# Design review of a minibinder against a Bacteroides DUF4369 domain-containing protein

The binder covered a largely helical surface of its target, a DUF4369 domain-containing protein from Bacteroides. Leucine and tyrosine side chains on the helices joined the phenylalanines of a loop to form a nonpolar patch, with lysine and arginine at its margins.

Target sequence: MNEIEWKSVPGYSNYQLNMATLSVRNLSTNKNLVLRKGMVQLIGKNGNISINIPRLLFCVSKGVDPRRVPRNIIVVLENGHPVAYDRSSYMSGKIKSVYHEKTNQNPLESYTNARNFIDNIISAMESGDYTTVVKSLYGYRDKLIGRIMKNGVMRNENEAVELASAAIERTVSNIVSGVPVFFPFQYMYGVAKGISMDVHRAEKATRDFIRSNPNYKSYEKRDII

Starting binder, 88 residues: DVLAEAVARMLDLDTDDPEESAENARELITFVFENADELTPRELIDVLNMMRDFIGLLALEYEDNEEVQDVYRDFMEAFDRKIAELRR

In silico complex, binder last:
């Protein structure tokens, strides 16, 4: 019953926002709107607006017509939730973070996570059981789909889902074949881009890369200083 | 911190412009090899293997770009020499 992720935009009943994917659709065309510089245009009897996704999500979540939100309010996403600030207060305290959707990736935390993932792969190679590694890779599925759509690799959600699944499956196959993957999300996104551009060339280049690296199989913990 | 900087540069390596990405990779290679003595042998080996992953993926994505392919080739030569050196 609760397949509904789509909610109507207050004051623009011809448009809906998907509360899970943050996609916006036009009910007249039954098509998702394309973002332009992070904005969508809503057309209505009482006026047209251009609005960014955090502000639109705020409006839909609060049941507020987007035209009624004062211009001095800025909305940002914090942990996936829209948070409204007074613009001058926000700018004085947080100016370098306002429109940069940087991943808050702490490099040392990223290194530690990469090290742990490699240790899980080594353990899987020793036991022959890759269940933990595979489960970890599929844990990135929704994030991978989101990155594919955000960066325009695929505009169609169904194609993005299929591409993400193919990239994960290819990554599993490569890991089982002995490819050392330290950053699984970044690796899978790279594989997805490769698949989207040239599937046959991506497969060949991966085999040639592995075969041309004579020290590749010396990647065992006891052979590393 | 050399380790943190190297990882940060790897995470931002690919910019979707192959010539810019190749320049980022050369800067990363230069940074790591110039500051290698600031890393433990374990950290250095880990960083070099991670660089191989990222630069290798760049080379795979931009198979037809000579600047990216040149960076990959140059890195793999330096990688092989450094790994051999660390195993002595």
């Amino acid at each position: 019953m609760n397949e509904i992720e789509w909610k109507s935009v207050p004051g623009y009943s011809n448009y809906q926002l998907n509360m899970a994917t943050l996609s916006v659709r036009n009910l007249s065309t039954n098509k998702n709107l394309v973002l332009r510089k992070g904005m969508v245009q809503l057309i209505g009897k009482n006026g047209n607006i251009s609005i960014n996704i955090p502000r639109l999500l705020f409006c839909v979540s609060k049941g507020v017509d987007p035209r009624r939100v004062p211009r001095n309010i800025i909305v940002v996403l914090e942990n996936g939730h829209p948070v409204a600030y007074d613009r001058s207060s926000y700018m004085s305290g947080k100016i370098k973070s306002v429109y940069h959707e940087k991943t808050n990736q702490n490099p040392l935390e990223s290194y530690t996570n990469a090290r742990n993932f490699i240790d899980n792969i080594i353990s899987a190679m020793e036991s022959g059981d890759y269940t933990t590694v595979v489960k970890s890779l599929y844990g990135y599925r929704d994030k991978l789909i989101g990155r594919i759509m955000k960066n325009g690799v695929m505009r169609n959600e169904n194609e993005a889902v299929e591409l993400a699944s193919a990239a994960i499956e290819r990554t599993v196959s490569n890991i089982v074949s002995g490819v050392p993957v330290f950053f699984p999300f970044q690796y899978m996104y790279g594989v997805a881009k490769g698949i989207s551009m040239d599937v046959h060339r991506a497969e060949k280049a991966t085999r040639d890369f592995i075969r041309s690296n004579p020290n590749y199989k010396s990647y065992e913990k006891r052979d590393i200083i | 911190d050399v380790l943190a900087e190297a990882v940060a540069r790897m995470l931002d390596l690919d910019t979707d412009d192959p010539e810019e990405s190749a320049e980022n990779a050369r800067e990363l290679i230069t940074f790591v090899f110039e500051n290698a003595d600031e890393l433990t042998p374990r950290e250095l080996i880990d960083v070099l293997n991670m660089m191989r992953d990222f630069i290798g993926l760049l080379a795979l994505e931009y198979e037809d770009n000579e600047e990216v392919q040149d960076v990959y080739r140059d890195f793999m030569e330096a990688f092989d020499r450094k790994i051999a050196e660390l195993r002595r």

The structures and all effects on binding were computed, and none was measured. Each candidate changed the binder and was compared with the baseline, the best design up to that point.

## Helix 3 and the loop beyond it

Changing leucine 57 to phenylalanine was predicted to be tolerated, with no clear gain or loss, so leucine stayed. From helix 3, it had rested on target Tyr187, whereas the ring met target Gln186, Tyr189 and Gly190 in a shifted pose. One nonpolar contact apparently substituted for another.

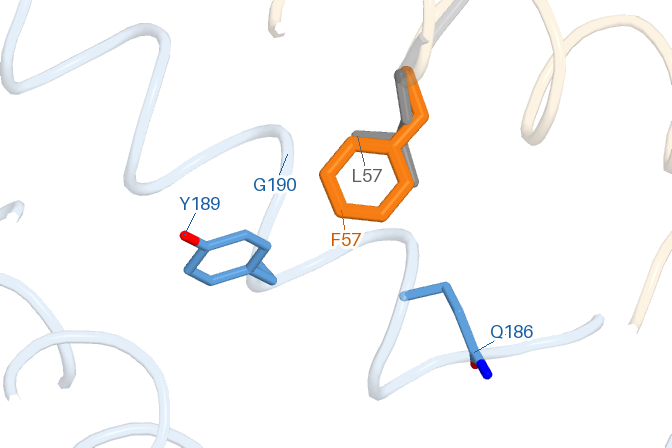
Leucine 57 (gray, overlaid on the new pose) to phenylalanine (orange), with target Gln186, Tyr189 and Gly190 (blue). Only one of the repeated predictions is pictured each time, with dashes for its possible hydrogen bonds; the text follows the consensus of the predictions, so the two can differ.

Together, aspartate 12 to glycine, glutamate 63 to proline and aspartate 70 to glutamate were predicted to be advantageous, and all entered the baseline. Loop position 63 exchanged a salt bridge with target Arg201 for packing against it, and the binder shifted. Positions 12 and 70 had no lasting target contact before or after. Proline may have stiffened the loop, but its contribution was not isolated.

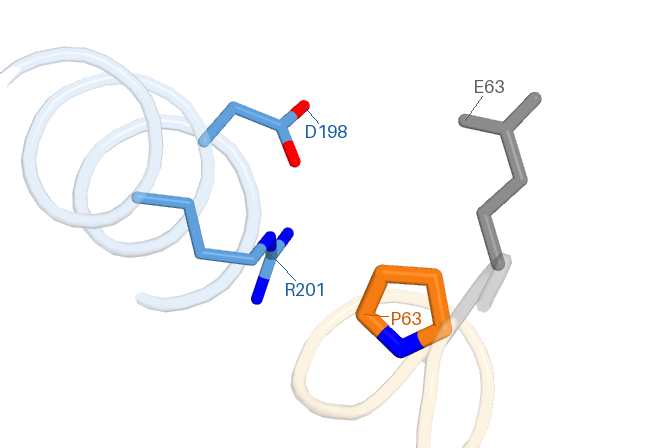
Glutamate 63 to proline, with target Asp198 and Arg201.

A candidate combining alanine 4 to glutamate, glutamate 19 to arginine and asparagine 49 to tyrosine was predicted to be damaging and was dropped. Binder Ala4 had touched target Leu108, binder Asn49 had lain against target Pro180 and Phe182, and position 19 had no regular partner. The candidate could not be placed reliably, leaving a charge beside leucine and crowding at the target loop as possible causes.

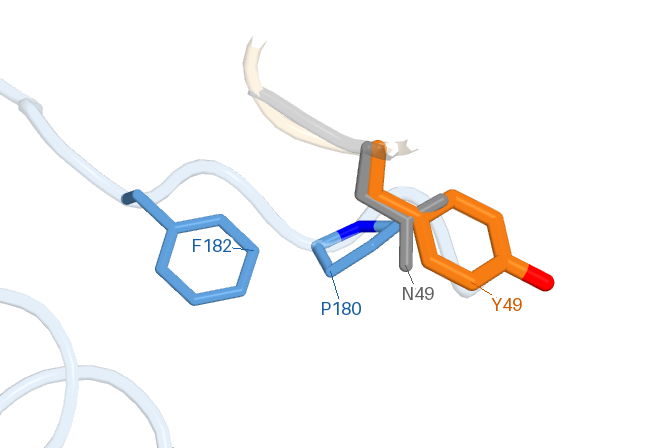
Asparagine 49 to tyrosine, overlaid on the baseline pose with target Pro180 and Phe182.

Leucine 60 to alanine with glutamate 61 to alanine was predicted to be severely damaging, and the baseline stood. Binder Leu60 had covered target Gly194, while binder Glu61 had both packed and formed a salt bridge with target Lys193. No dependable complex emerged, perhaps because alanine supplied neither the reach nor the charge.

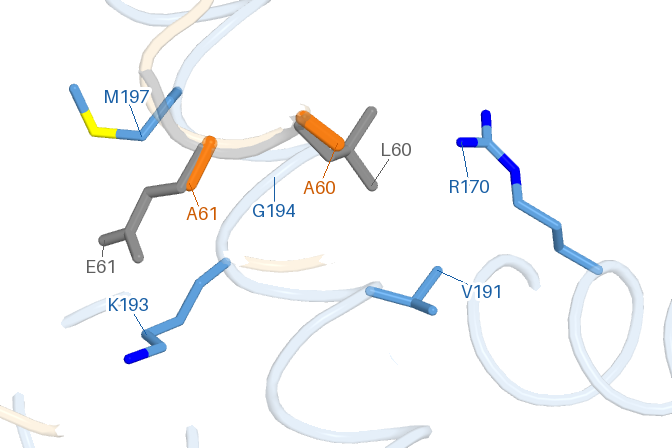
Leucine 60 and glutamate 61 to alanine, overlaid on the baseline pose with target Lys193, Gly194 and Met197.

Heavy damage was also predicted for leucine 11 to phenylalanine, asparagine 49 to glutamine and methionine 50 to phenylalanine, which were discarded. Binder Met50 had nestled among target Tyr111, Phe182 and Phe183, next to the loop contact of binder Asn49. Binder Leu11 had only grazed target Ser110 and Gln186. A rigid ring may have fitted worse than flexible methionine, but all three side chains grew and the new pose was uncertain.

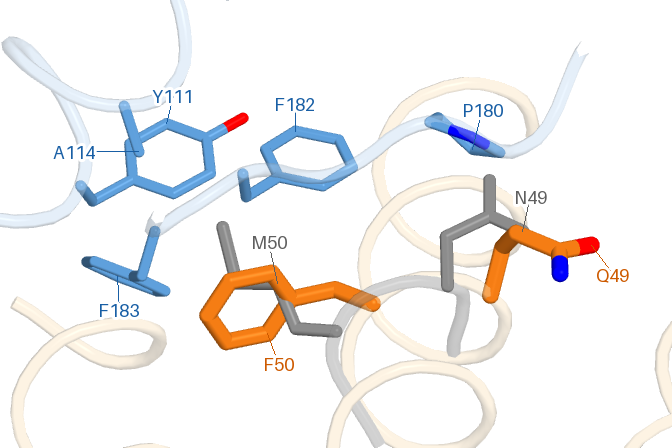
Methionine 50 to phenylalanine and asparagine 49 to glutamine, overlaid on the baseline pose with target Tyr111, Pro180, Phe182 and Phe183.

## Helices 1 and 2

Methionine 10 to isoleucine was predicted to be strongly advantageous and was carried forward. Neither side chain made a lasting target contact, so direct contacts did not explain the gain. The pose shifted, however, bringing binder Ala8 against target Lys96 and binder Leu11 against target Tyr99. The branched isoleucine may have altered how helix 1 sat within the binder.

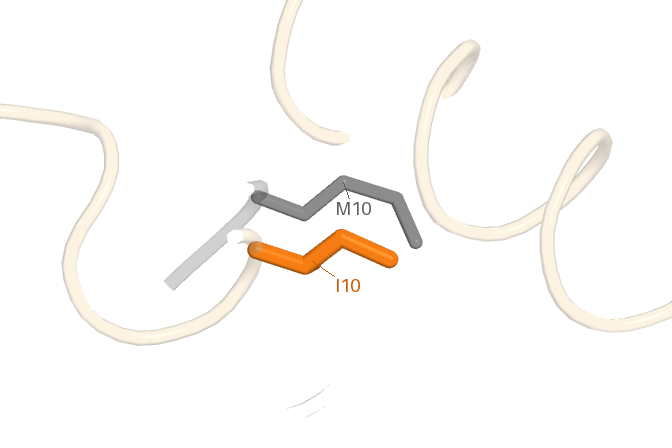
Methionine 10 to isoleucine, with no target residue near enough to draw.

Asparagine 24 to isoleucine, paired with leucine 60 to aspartate, was predicted to be advantageous and gave the new baseline. Position 24 on helix 2, previously without a partner, now met target Ile95, a plausible nonpolar match. Position 60 left target Gly194 and only brushed target Arg201.

Elsewhere, binder Glu20 and Glu27 gained salt bridges to target Lys94 and Arg87, respectively, and binder Ala4 reached target Pro107, while binder Glu5 and Ala8 left target Lys96. Neither change was tested alone. Still, leucine 60 was dispensable here, hinting that the earlier double alanine candidate had suffered from losing glutamate 61.

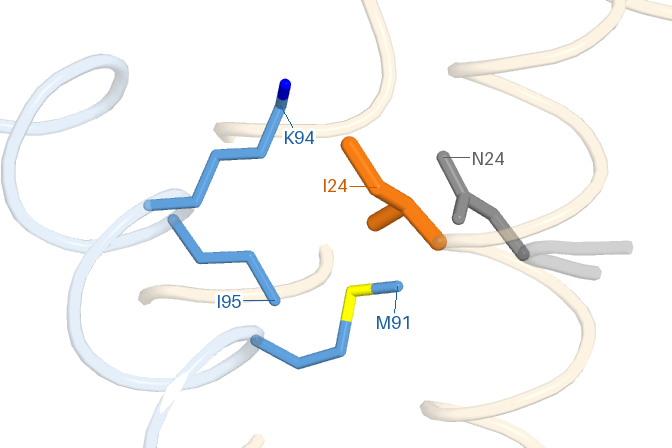
Asparagine 24 to isoleucine, with target Met91, Lys94 and Ile95.

## The nonpolar patch and its polar margins

The combination of glutamate 5 to aspartate, arginine 52 to lysine and phenylalanine 54 to alanine was predicted to be severely damaging and was not kept. Binder Glu5 had hydrogen-bonded to target Ser92, binder Arg52 had skimmed target Val179 and Pro180, and binder Phe54 had pressed against target Phe183, Gln186 and Tyr187. Losing the ring was the most drastic step chemically, though no reliable pose or single change confirmed it as the cause.

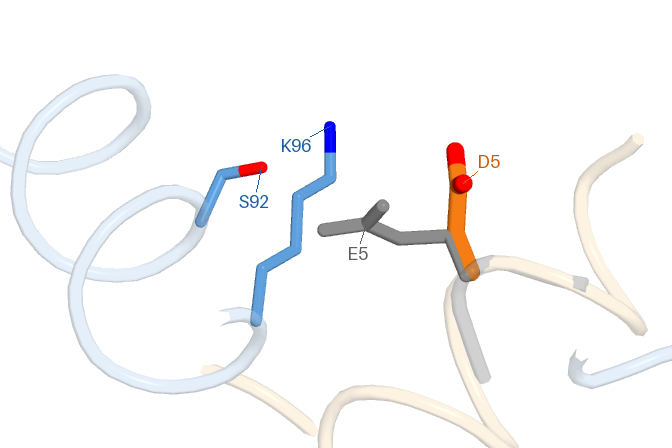
Glutamate 5 to aspartate, overlaid on the baseline pose with target Ser92 and Lys96.

Aspartate 14 to asparagine, arginine 42 to proline and glutamate 43 to tyrosine were jointly predicted to be highly damaging, leaving the baseline in place. Binder Asp14 had made a salt bridge to target Lys193 and a backbone hydrogen bond with target Lys102. Binder Arg42 had sat near the like charge of target Arg115, and binder Glu43 had scarcely reached target Tyr111. The new arrangement was unresolved. Losing the salt bridge or putting proline in helix 3 may have outweighed any relief from repulsion.

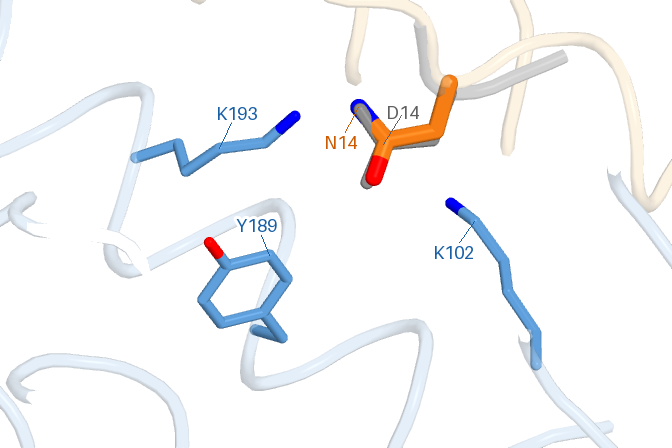
Aspartate 14 to asparagine, overlaid on the baseline pose with target Lys102, Tyr189 and Lys193.

For leucine 3 to glycine with glutamate 67 to tyrosine, the prediction was severe damage, and both were dropped. Binder Leu3 had leaned on target Leu108 and Tyr111, while position 67 on helix 4 had no consistent contact. Glycine removes the side chain and tends to loosen helices, which could explain why no convincing complex formed.

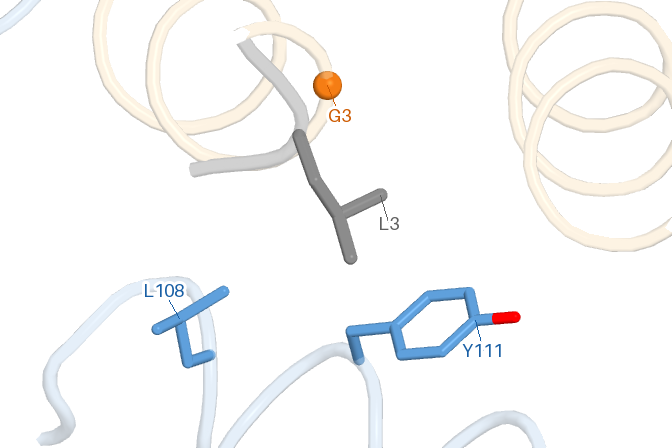
Leucine 3 to glycine, overlaid on the baseline pose with target Leu108 and Tyr111.

A candidate carrying aspartate 1 to serine, aspartate 14 to glutamate and leucine 57 to arginine was predicted to be very damaging and was set aside. Binder Asp1 had only grazed target Leu108, and position 14 kept the charge that had paired with target Lys193, on a longer side chain. Binder Leu57 had fitted against target Tyr187, Gly190 and Val191. That nonpolar site probably suited arginine poorly, although the candidate had no trustworthy pose.

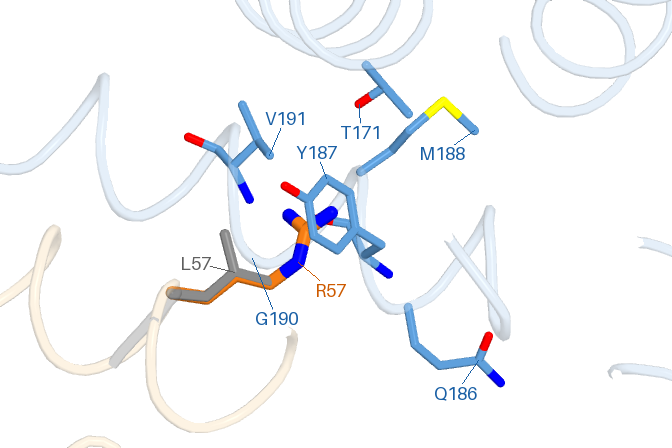
Leucine 57 to arginine, overlaid on the baseline pose with target Tyr187, Gly190 and Val191.

## The contact faces of helices 1 and 3

Changing valine 7 to alanine, arginine 9 to methionine and glutamate 27 to aspartate was predicted to be severely damaging, so the baseline held. Binder Val7 had contacted target Pro107 and Tyr111, and binder Arg9 had lain along target Ile95. Binder Glu27 had touched target Met91 besides pairing with target Arg87. The shorter side chains at 7 and 27 may have fallen short of their partners, but placement was too uncertain to tell.

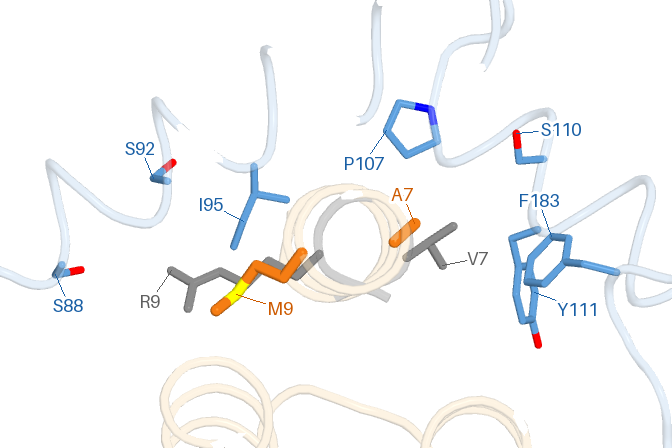
Valine 7 to alanine and arginine 9 to methionine, overlaid on the baseline pose with target Ile95, Pro107 and Tyr111.

Aspartate 1 to leucine plus alanine 8 to tyrosine was predicted to be highly damaging and was rejected. Binder Leu1 packed against target Leu108, which aspartate had merely brushed, and binder Tyr8 kept the contact with target Pro107 while adding target Tyr99. Far away, binder Glu61 lost a backbone hydrogen bond with target Arg201. These contacts did not readily explain so large a loss.

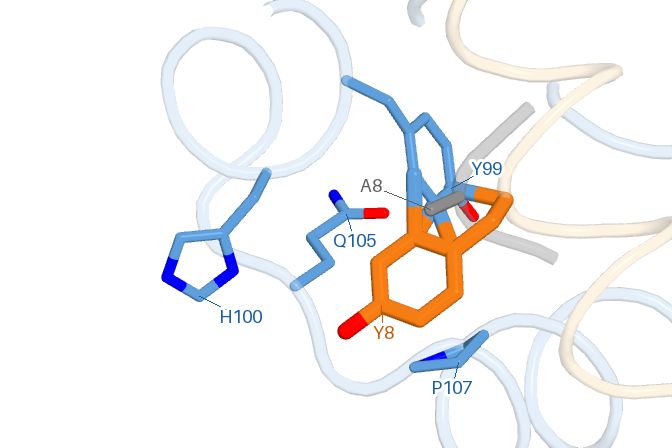
Alanine 8 to tyrosine, with target Tyr99 and Pro107.

On its own, leucine 11 to glutamine was predicted to be severely damaging, and leucine was retained. It had lain against target Tyr99 and Phe183. In a shifted pose, glutamine hydrogen-bonded to the backbone of target Pro180 and packed against that residue and target Tyr187. Binder Glu5, Ala8 and Ile24 lost their respective contacts with target Ser92, Pro107 and Ile95, suggesting that a nonpolar residue at 11 helped seat both helices 1 and 2.

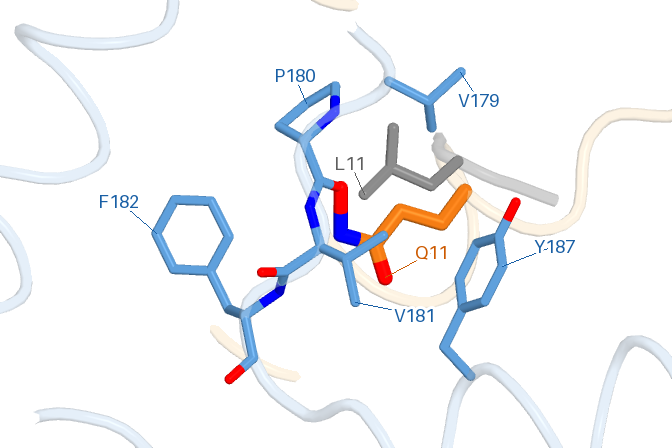
Leucine 11, overlaid on the new pose, to glutamine, with target Pro180, Phe182 and Tyr187.

Combining leucine 11 to glutamine with aspartate 14 to methionine was likewise predicted to be severely damaging, and neither was adopted. The candidate lacked the leucine that had met target Tyr99 and Phe183 and the charge that had paired with target Lys193, and it found no clear pose. Because glutamine alone did heavy damage, the effect of methionine could not be judged.

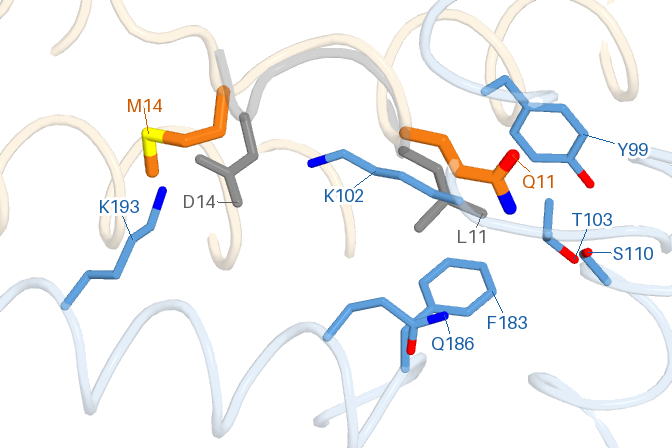
Leucine 11 to glutamine and aspartate 14 to methionine, overlaid on the baseline pose with target Tyr99, Lys102, Phe183 and Lys193.

The single change of leucine 57 to serine was predicted to be highly damaging and was discarded. Serine kept none of leucine's contacts with target Tyr187, Gly190 and Val191. Binder Glu27, Asn49 and Phe54 also parted from target Met91, Pro180 and Tyr187, respectively. With phenylalanine tolerated earlier and arginine part of a damaging set, this position appeared to need nonpolar bulk.

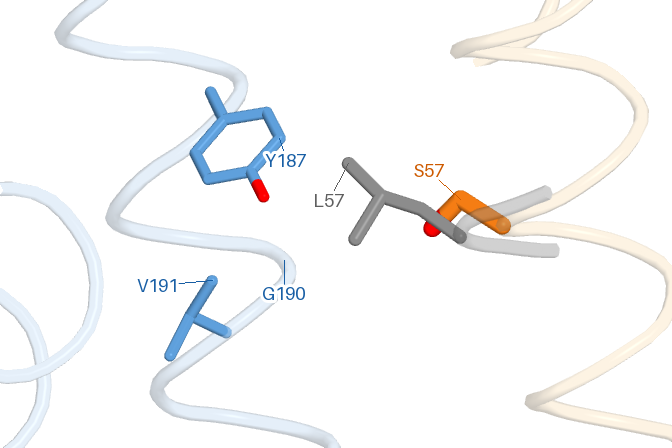
Leucine 57 to serine, with target Tyr187, Gly190 and Val191.

## The whole interface

The best design carried methionine 10 to isoleucine, aspartate 12 to glycine, asparagine 24 to isoleucine, leucine 60 to aspartate, glutamate 63 to proline and aspartate 70 to glutamate. It was predicted to bind far better than the start, with a confidently modelled interface.

Its sequence: DVLAEAVARILGLDTDDPEESAEIARELITFVFENADELTPRELIDVLNMMRDFIGLLADEYPDNEEVQEVYRDFMEAFDRKIAELRR

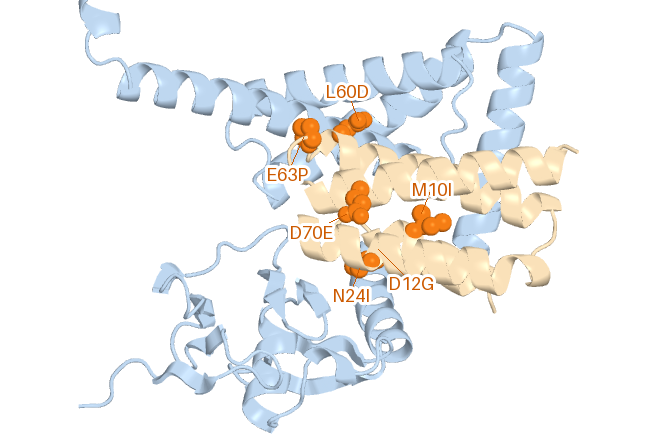
The whole complex, with the target pale blue, the binder pale orange and side chains that differ from the start as orange spheres.

The predictions favored sizeable nonpolar side chains against the target's aromatic residues. The clearest cases were binder Leu11, against target Tyr99 and Phe183, and binder Leu57, against target Tyr187. Binder Leu3, Val7, Met50 and Phe54 completed that face, and binder Ile24 extended it to target Ile95, though their support came from combined changes. Isoleucine was preferred to methionine at binder position 10, apparently indirectly.

At the margins, the favored design set acidic residues against basic ones: binder Asp14 and Glu61 against target Lys193, binder Glu20 against target Lys94, binder Glu23 and Glu27 against target Arg87, and binder Asp46 against target Arg115. Binder Pro63 rested on target Arg201.

The predictions argued against polar replacements at binder positions 11 and 57. Less certainly, they disfavored shrinking positions 3, 7 and 54, enlarging 8, 49 and 50, and removing the charges facing target Lys193.